Researcher: The target is a DUF3906 domain-containing protein from Bacillales: MQRFLFEYEIISSGISREHSIVAKDEADAKNVAVERIADMEFTDVEDIKLGRLVKAIELKDTYYECEGCT

The starting nanobody, numbered sequentially along its chain, is: QVQLVESGGGLVQAGDSLRLSCAASGRTDSLYALGWFRQAPGKERERVASIYWEDDETDYADSVKGRFTISRDNAKRTLYLQMNTLKPEDTAVYYCAASDEDGVRYWGQGTQVTVSS

Structure prediction before any mutation:
């Protein structure tokens, strides 16, 4: 599983933003991203232009002592 | 859970103005955007206007640009839609909506706006 950070543009307004998706690969992330972003933005999937992949971070079952502890 | 309650709908004549309000309550700290949708009889629900929770950036449907203004009052957690120069084709049930970062949408019960010629 990886975290994929995508740029996107809302075609009708010209607004550009970023959103991350956790998925097994980039193809699955792209499928989920457009629909989720359209729902977030109150628009249709045709109004979302998914842009470049900014980064992908592998989410391994890595032991962390404490993330967010005091 | 986010709860949305609309008010301010009614019967008006073409050319009139009307202001809709939407009170937001519950867990509003994870919201992404707020908006107004409308649905006329026999038509699909359509987006009218939206505003981002964090930075107040707005967007409007072409059919209402220059006539409608979306705004919000952070202190009162209230969303507004100022509708000027109303037309019979603006007749619909108007819904307040919110979205969160996971793409979940929340809806109010709707308020009827009727514009007679």
């Amino acid at each position: 599983m990886q975290r994929f950070l995508f740029e996107y543009e809302i075609i009708s307004s010209g607004i550009s933003r970023e959103h991350s998706i956790v998925a097994k690969d980039e193809a699955d992330a792209k499928n989920v991203a457009v629909e989720r972003i359209a729902d977030m933005e109150f628009t249709d999937v045709e109004d979302i232009k998914l842009g470049r992949l900014v980064k992908a971070i592998e989410l391994k079952d890595t032991y962390y002592e404490c993330e967010g502890c005091t | 859970q986010v709860q949305l309650v609309e008010s301010g709908g009614g019967l008006v004549q073409a050319g009139d103005s009307l202001r809709l309000s939407c009170a937001a309550s519950g867990r509003t700290d994870s919201l992404y955007a707020l908006g107004w949708f409308r649905q006329a009889p026999g038509k699909e629900r359509e987006r009218v206007a939206s505003i981002y929770w964090e930075d107040d950036e707005t967007d409007y449907a072409d059919s209402v640009k220059g006539r409608f203004t979306i705004s919000r009052d952070n202190a009162k957690r209230t969303l507004y839609l100022q509708m000027n120069t109303l037309k019979p084709e603006d007749t619909a049930v108007y819904y307040c909506a919110a979205s969160d970062e996971d793409g979940v949408r929340y809806w109010g019960q709707g308020t009827q706006v009727t514009v007679s010629s």

Modeller: All structures and outcomes here are computed predictions about the interface, not measurements.

Researcher: Does R105Y in the binder's CDR3 improve the fit with the target?

Modeller: No, predicted binding worsens greatly. Arg105 forms a salt bridge with target Asp39, hydrogen-bonds to the target backbone at Ala38 and Asp39, and lies against its Phe42. The variant cannot be placed reliably, plausibly because neutral tyrosine cannot reproduce that charged network.

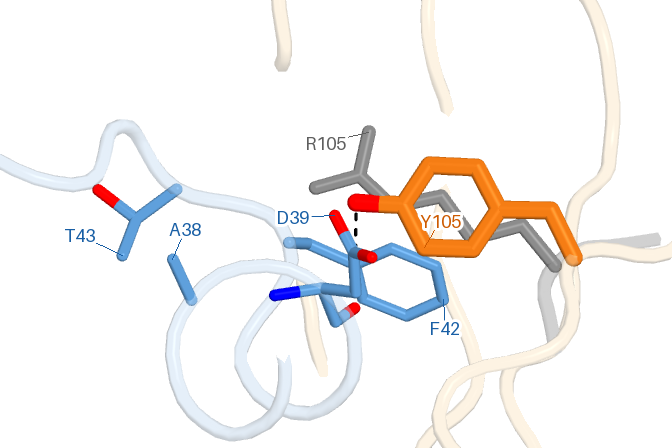
R105Y near target Asp39 and Phe42, with the old side chain gray, the new one orange and target residues blue. Here and below, any dashes link polar atoms that lie close in one sampled model; the description keeps to bonds found in a majority of the models.

Researcher: What happens when the binder carries E57S in CDR2?

Modeller: Binding is predicted to deteriorate. Glu57 pairs with target Arg17, and a short, uncharged serine cannot keep that salt bridge, which may explain why the pose becomes uncertain.

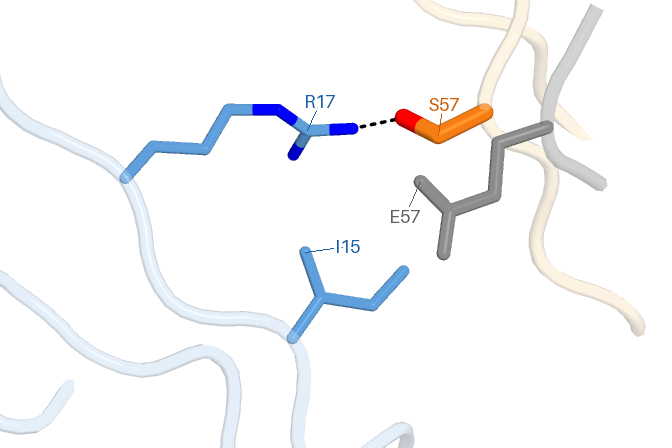
E57S beside target Ile15 and Arg17.

Researcher: Should D59E, also in CDR2, bind worse than the current lead?

Modeller: No, it is expected to bind about the same, so Asp59 stays. Aspartate grazes target Ser12 and Ser13, while the longer glutamate brushes target Ile10, Ser13 and Ile15. Neither makes a substantial contact.

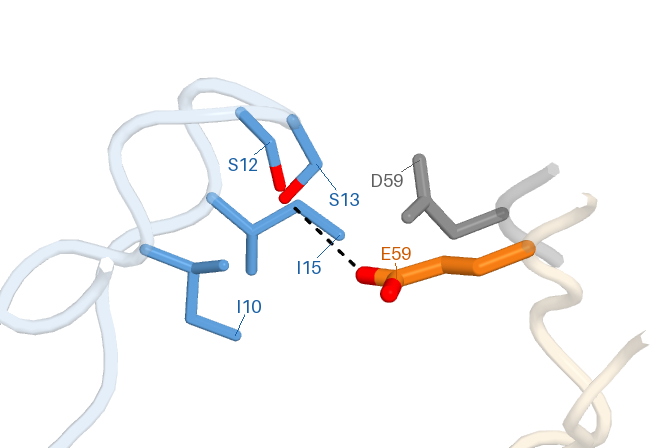
D59E with target Ile10, Ser12, Ser13 and Ile15.

Researcher: Does Y32A in CDR1 make the binder less effective?

Modeller: No, it is modelled as about equally effective, and is not kept. Tyr32 hydrogen-bonds to target Tyr8 and Glu41 and rests against target Met40. Alanine retains only the Met40 contact, and binder Tyr52 also loses its hydrogen bond to Glu41. The tyrosine's bonds apparently bring little net benefit.

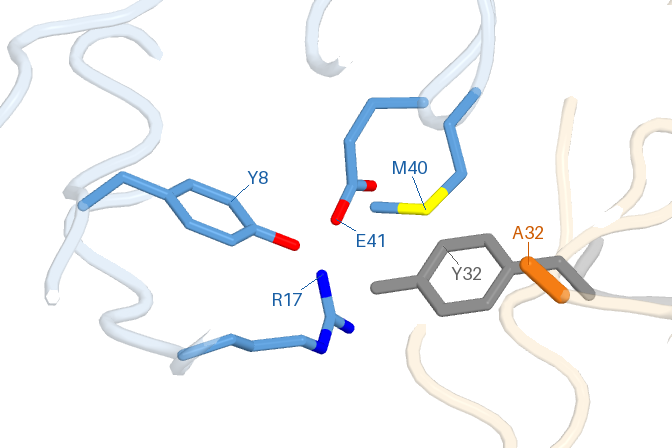
Y32A with target Tyr8, Arg17, Met40 and Glu41.

Researcher: In which direction does D59M push binding?

Modeller: Downward, in the prediction. Asp59 only skims target Ser12 and Ser13, and the methionine candidate has no dependable pose, so the contacts do not explain the loss.

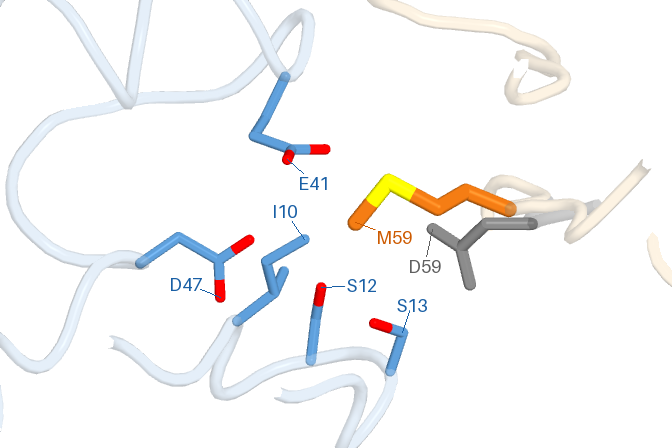
D59M laid onto the earlier design's pose, near target Ile10, Ser12 and Ser13.

Researcher: Does E57L with S99Y bind more tightly or more loosely than the current lead?

Modeller: Far more loosely, as computed, and its placement is uncertain. Leucine removes the charge that pairs with target Arg17. Ser99 in CDR3 hydrogen-bonds to the backbone of target Met40 and nestles against target Phe42, where tyrosine may be too bulky. Their shares of the damage cannot be separated.

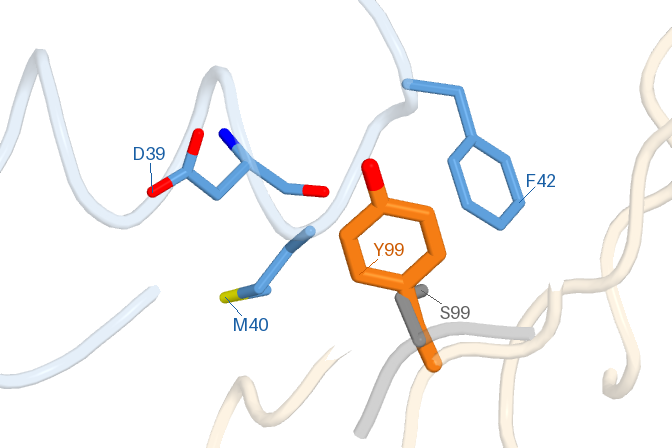
S99Y laid onto the earlier design's pose, with target Asp39, Met40 and Phe42.

Researcher: Does S30G with V104T improve the interface?

Modeller: Yes, predicted binding improves, and this candidate becomes the current lead. Neither position 30 in CDR1 nor 104 in CDR3 contacts the target consistently, before or after, so the contacts offer no explanation. An effect on loop shape is possible, but neither substitution can be credited alone.

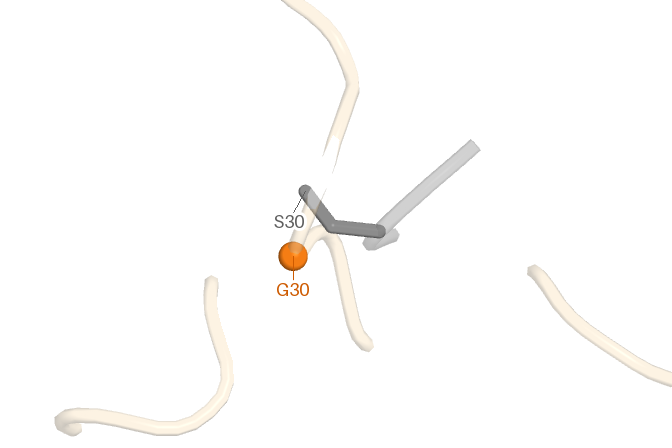
S30G, with no target residue close enough to be drawn.

Researcher: What happens when this lead carries Y32F and G103K?

Modeller: Predicted binding deteriorates sharply, with no reliable pose. Phenylalanine lacks the hydroxyl of Tyr32, which now hydrogen-bonds to target Tyr8, Arg17 and Glu41. Lysine adds a long, charged side chain where CDR3's Gly103 skims the target helix at Arg36, Asp39 and Met40. This pair alone cannot show which matters.

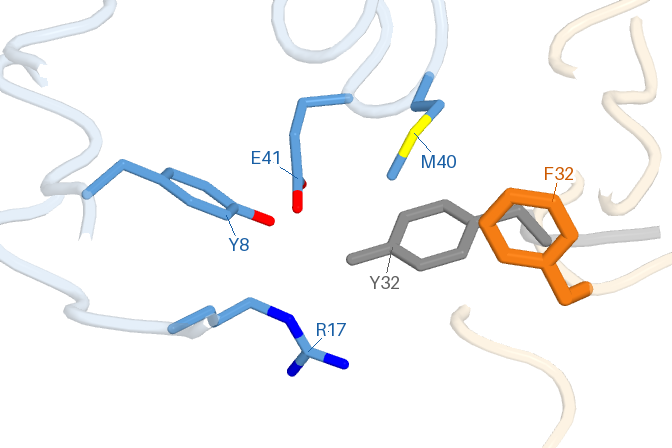
Y32F laid onto the earlier design's pose, with target Tyr8, Arg17, Met40 and Glu41.

Researcher: Should Y52R with A98Y bind worse than the current lead?

Modeller: Yes, it is predicted to be far worse and cannot be placed with confidence. Tyr52 in CDR2 lies against target Arg17 and Glu41 and hydrogen-bonds to the latter, while Ala98 in CDR3 just reaches target Phe42. Arginine might repel Arg17, the new tyrosine might crowd its surroundings, or both.

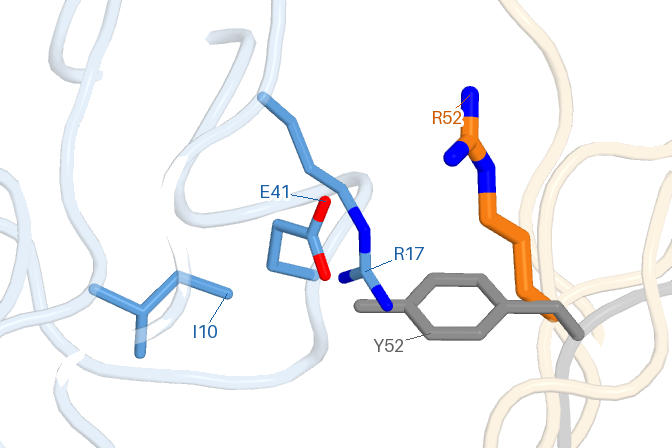
Y52R with target Ile10, Arg17 and Glu41.

Researcher: Does G103K alone make the binder less effective?

Modeller: Yes, much less effective in the prediction, again with an uncertain pose. Glycine probably lets CDR3 approach the target helix, where lysine would need room and bring positive charge near target Arg36. This could account for the earlier loss with Y32F, whose own effect remains unknown.

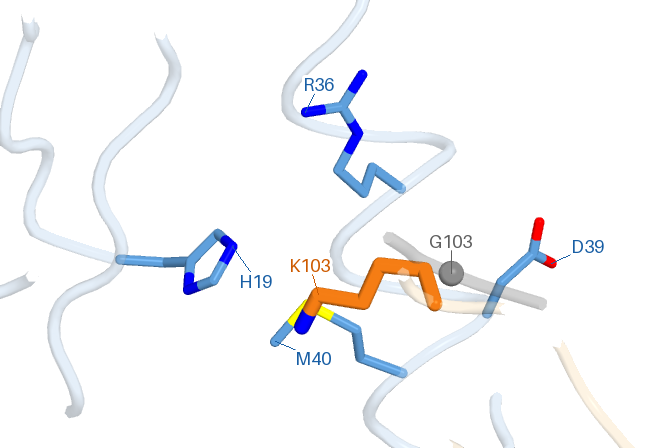
G103K laid onto the earlier design's pose, with target His19, Arg36, Asp39 and Met40.

Researcher: In which direction does Y52K push binding?

Modeller: Steeply downward, as modelled, leaving no trustworthy pose. Lysine could in principle pair with target Glu41, but it replaces the ring lying against target Arg17 with a like charge. Both candidates with a positive residue here fare badly, suggesting that a neutral aromatic suits this spot.

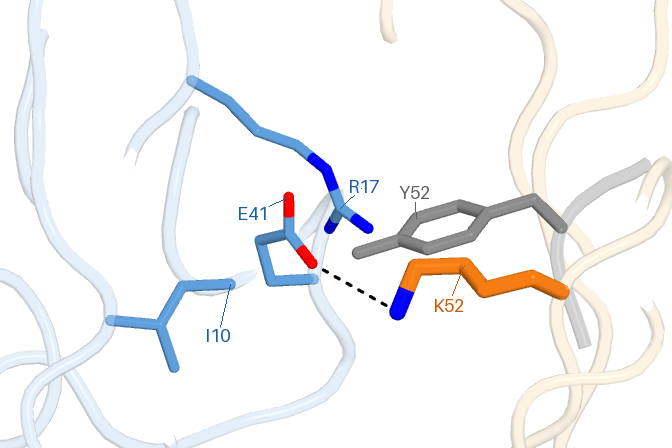
Y52K with target Ile10, Arg17 and Glu41.

Researcher: Does S50M in CDR2 bind more tightly or more loosely?

Modeller: More tightly, by prediction, and it joins the current lead. Serine hardly reaches target Phe42, whereas methionine settles against the ring, probably giving it better hydrophobic cover. Elsewhere, binder Ala33 and Arg47 give up their packing against Phe42. Arg47 gains a hydrogen bond to the backbone of target Glu41, binder Asp59 meets target Ile15, and the backbone of binder Glu101 hydrogen-bonds to target Arg36.

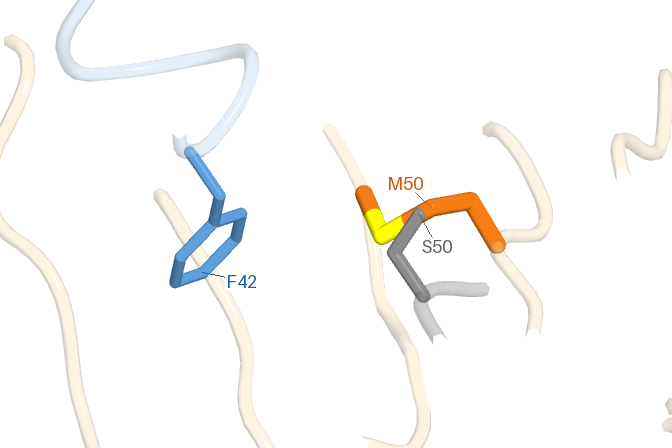
S50M beside target Phe42.

Researcher: Does D55N with E57K improve complementarity?

Modeller: No, computed binding worsens greatly. Both CDR2 acids form salt bridges with target Arg17. Afterwards, Asn55 only brushes it, Lys57 has no consistent contact, and binder Glu101 loses its backbone bond to target Arg36. Losing the negative charge around Arg17 is the likely cause, consistent with E57S.

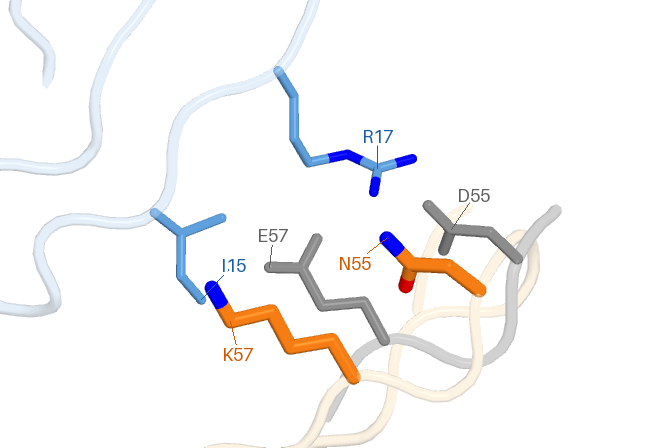
E57K and D55N with target Ile15 and Arg17.

Researcher: What happens when the binder carries Y32H?

Modeller: Binding is predicted to improve, so the current lead takes on His32. It keeps the contact with target Met40 and the hydrogen bond to target Glu41, while the bonds to target Tyr8 and Arg17 disappear, as does binder Glu101's bond to target Arg36. Perhaps the smaller ring fits more easily while keeping a bond that alanine cannot make, but the contacts do not settle this.

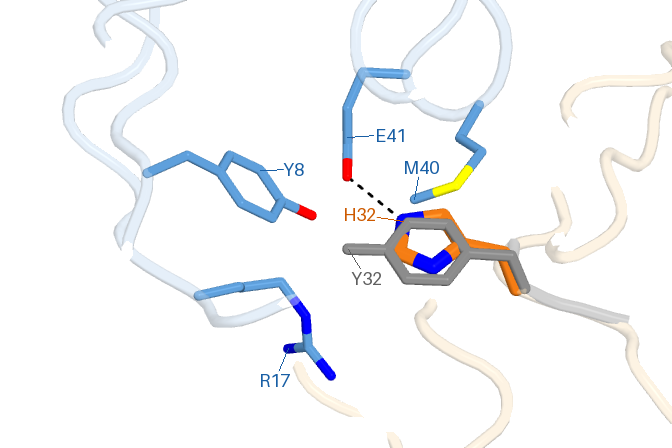
Y32H with target Tyr8, Arg17, Met40 and Glu41.

Researcher: Should S99I with R105Y bind worse than the current lead?

Modeller: Yes, it is expected to be far worse, with no dependable placement. Isoleucine lacks serine's hydroxyl beside the backbone of target Met40. Tyrosine replaces an arginine that pairs with target Asp39 and bonds to the target backbone at Ala38, Asp39 and now Thr43. R105Y alone is very damaging in the starting design, so the cost of S99I is unclear.

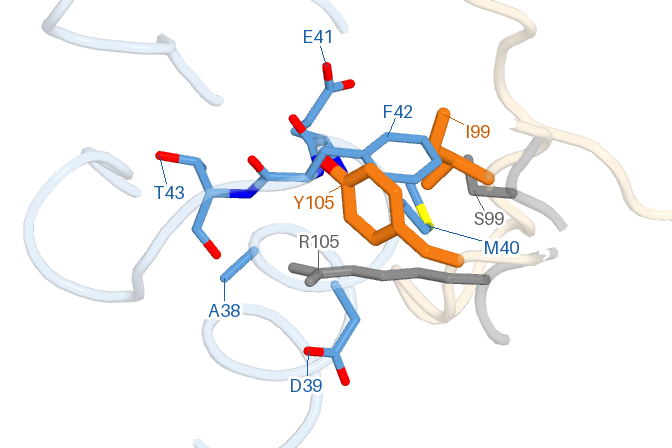
R105Y and S99I laid onto the earlier design's pose, with target residues Ala38 through Thr43.

Researcher: Does A33V in CDR1 make the binder less effective?

Modeller: No, it is predicted to be about equally effective, and Ala33 stays. Alanine has no steady contact in this lead, whereas valine reaches target Phe42, and binder His32 gains a hydrogen bond to target Tyr8. The extra contacts bring no clear gain, perhaps because Phe42 is already well covered.

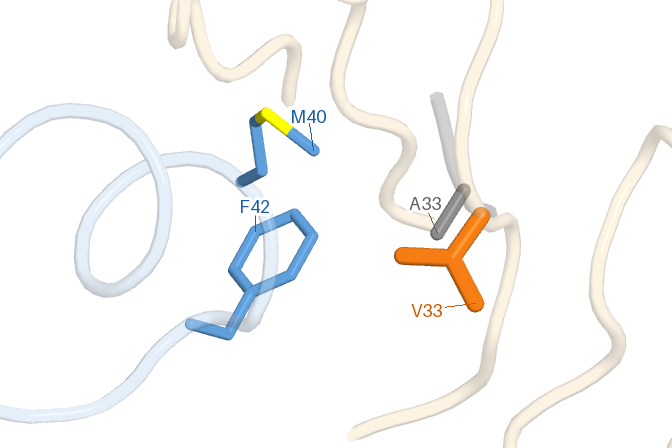
A33V with target Met40 and Phe42.

Researcher: In which direction does T28E in CDR1 push binding?

Modeller: Predicted binding stays about level, so Thr28 remains. Neither residue touches the target consistently, and the added charge presumably finds no partner.

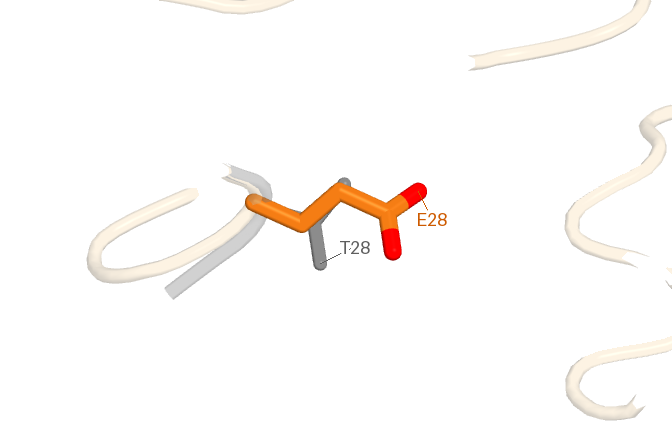
T28E, with no target residue close enough to be drawn.

Researcher: Which design is best overall?

Modeller: The one carrying S30G, Y32H, S50M and V104T. It is predicted to bind far better than the start, with a confidently modelled interface: QVQLVESGGGLVQAGDSLRLSCAASGRTDGLHALGWFRQAPGKERERVAMIYWEDDETDYADSVKGRFTISRDNAKRTLYLQMNTLKPEDTAVYYCAASDEDGTRYWGQGTQVTVSS

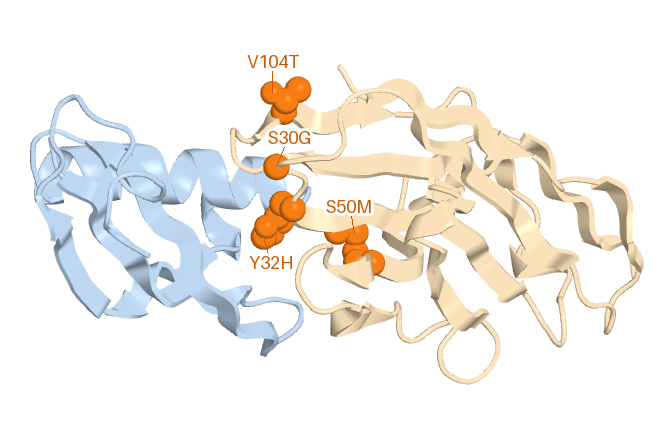
The final complex, with the target pale blue, the binder pale orange and side chains that differ from the start as orange spheres.

Researcher: What does this target want from a binder?

Modeller: The predictions favor a largely hydrophobic pocket for target Phe42, lined by binder Met50, Ala97 and framework residues Phe37 and Trp107. They also favor matching charges: acids at binder positions 55 and 57 for target Arg17, and arginine at 105 for target Asp39 and the nearby backbone.

Around target Met40 and Glu41, they favor tyrosine at binder position 52 and histidine at 32, while binder Ser99 and Arg47 hydrogen-bond to the backbone. Gly30 and Thr104 in the binder help as a pair, for reasons the contacts do not reveal.

They argue against giving the binder lysine at 52 or 103, methionine at 59 or tyrosine at 105, and against removing the acid at 57. Small residues at 98 and 99 are the cautious choice, though larger ones appear only alongside other substitutions.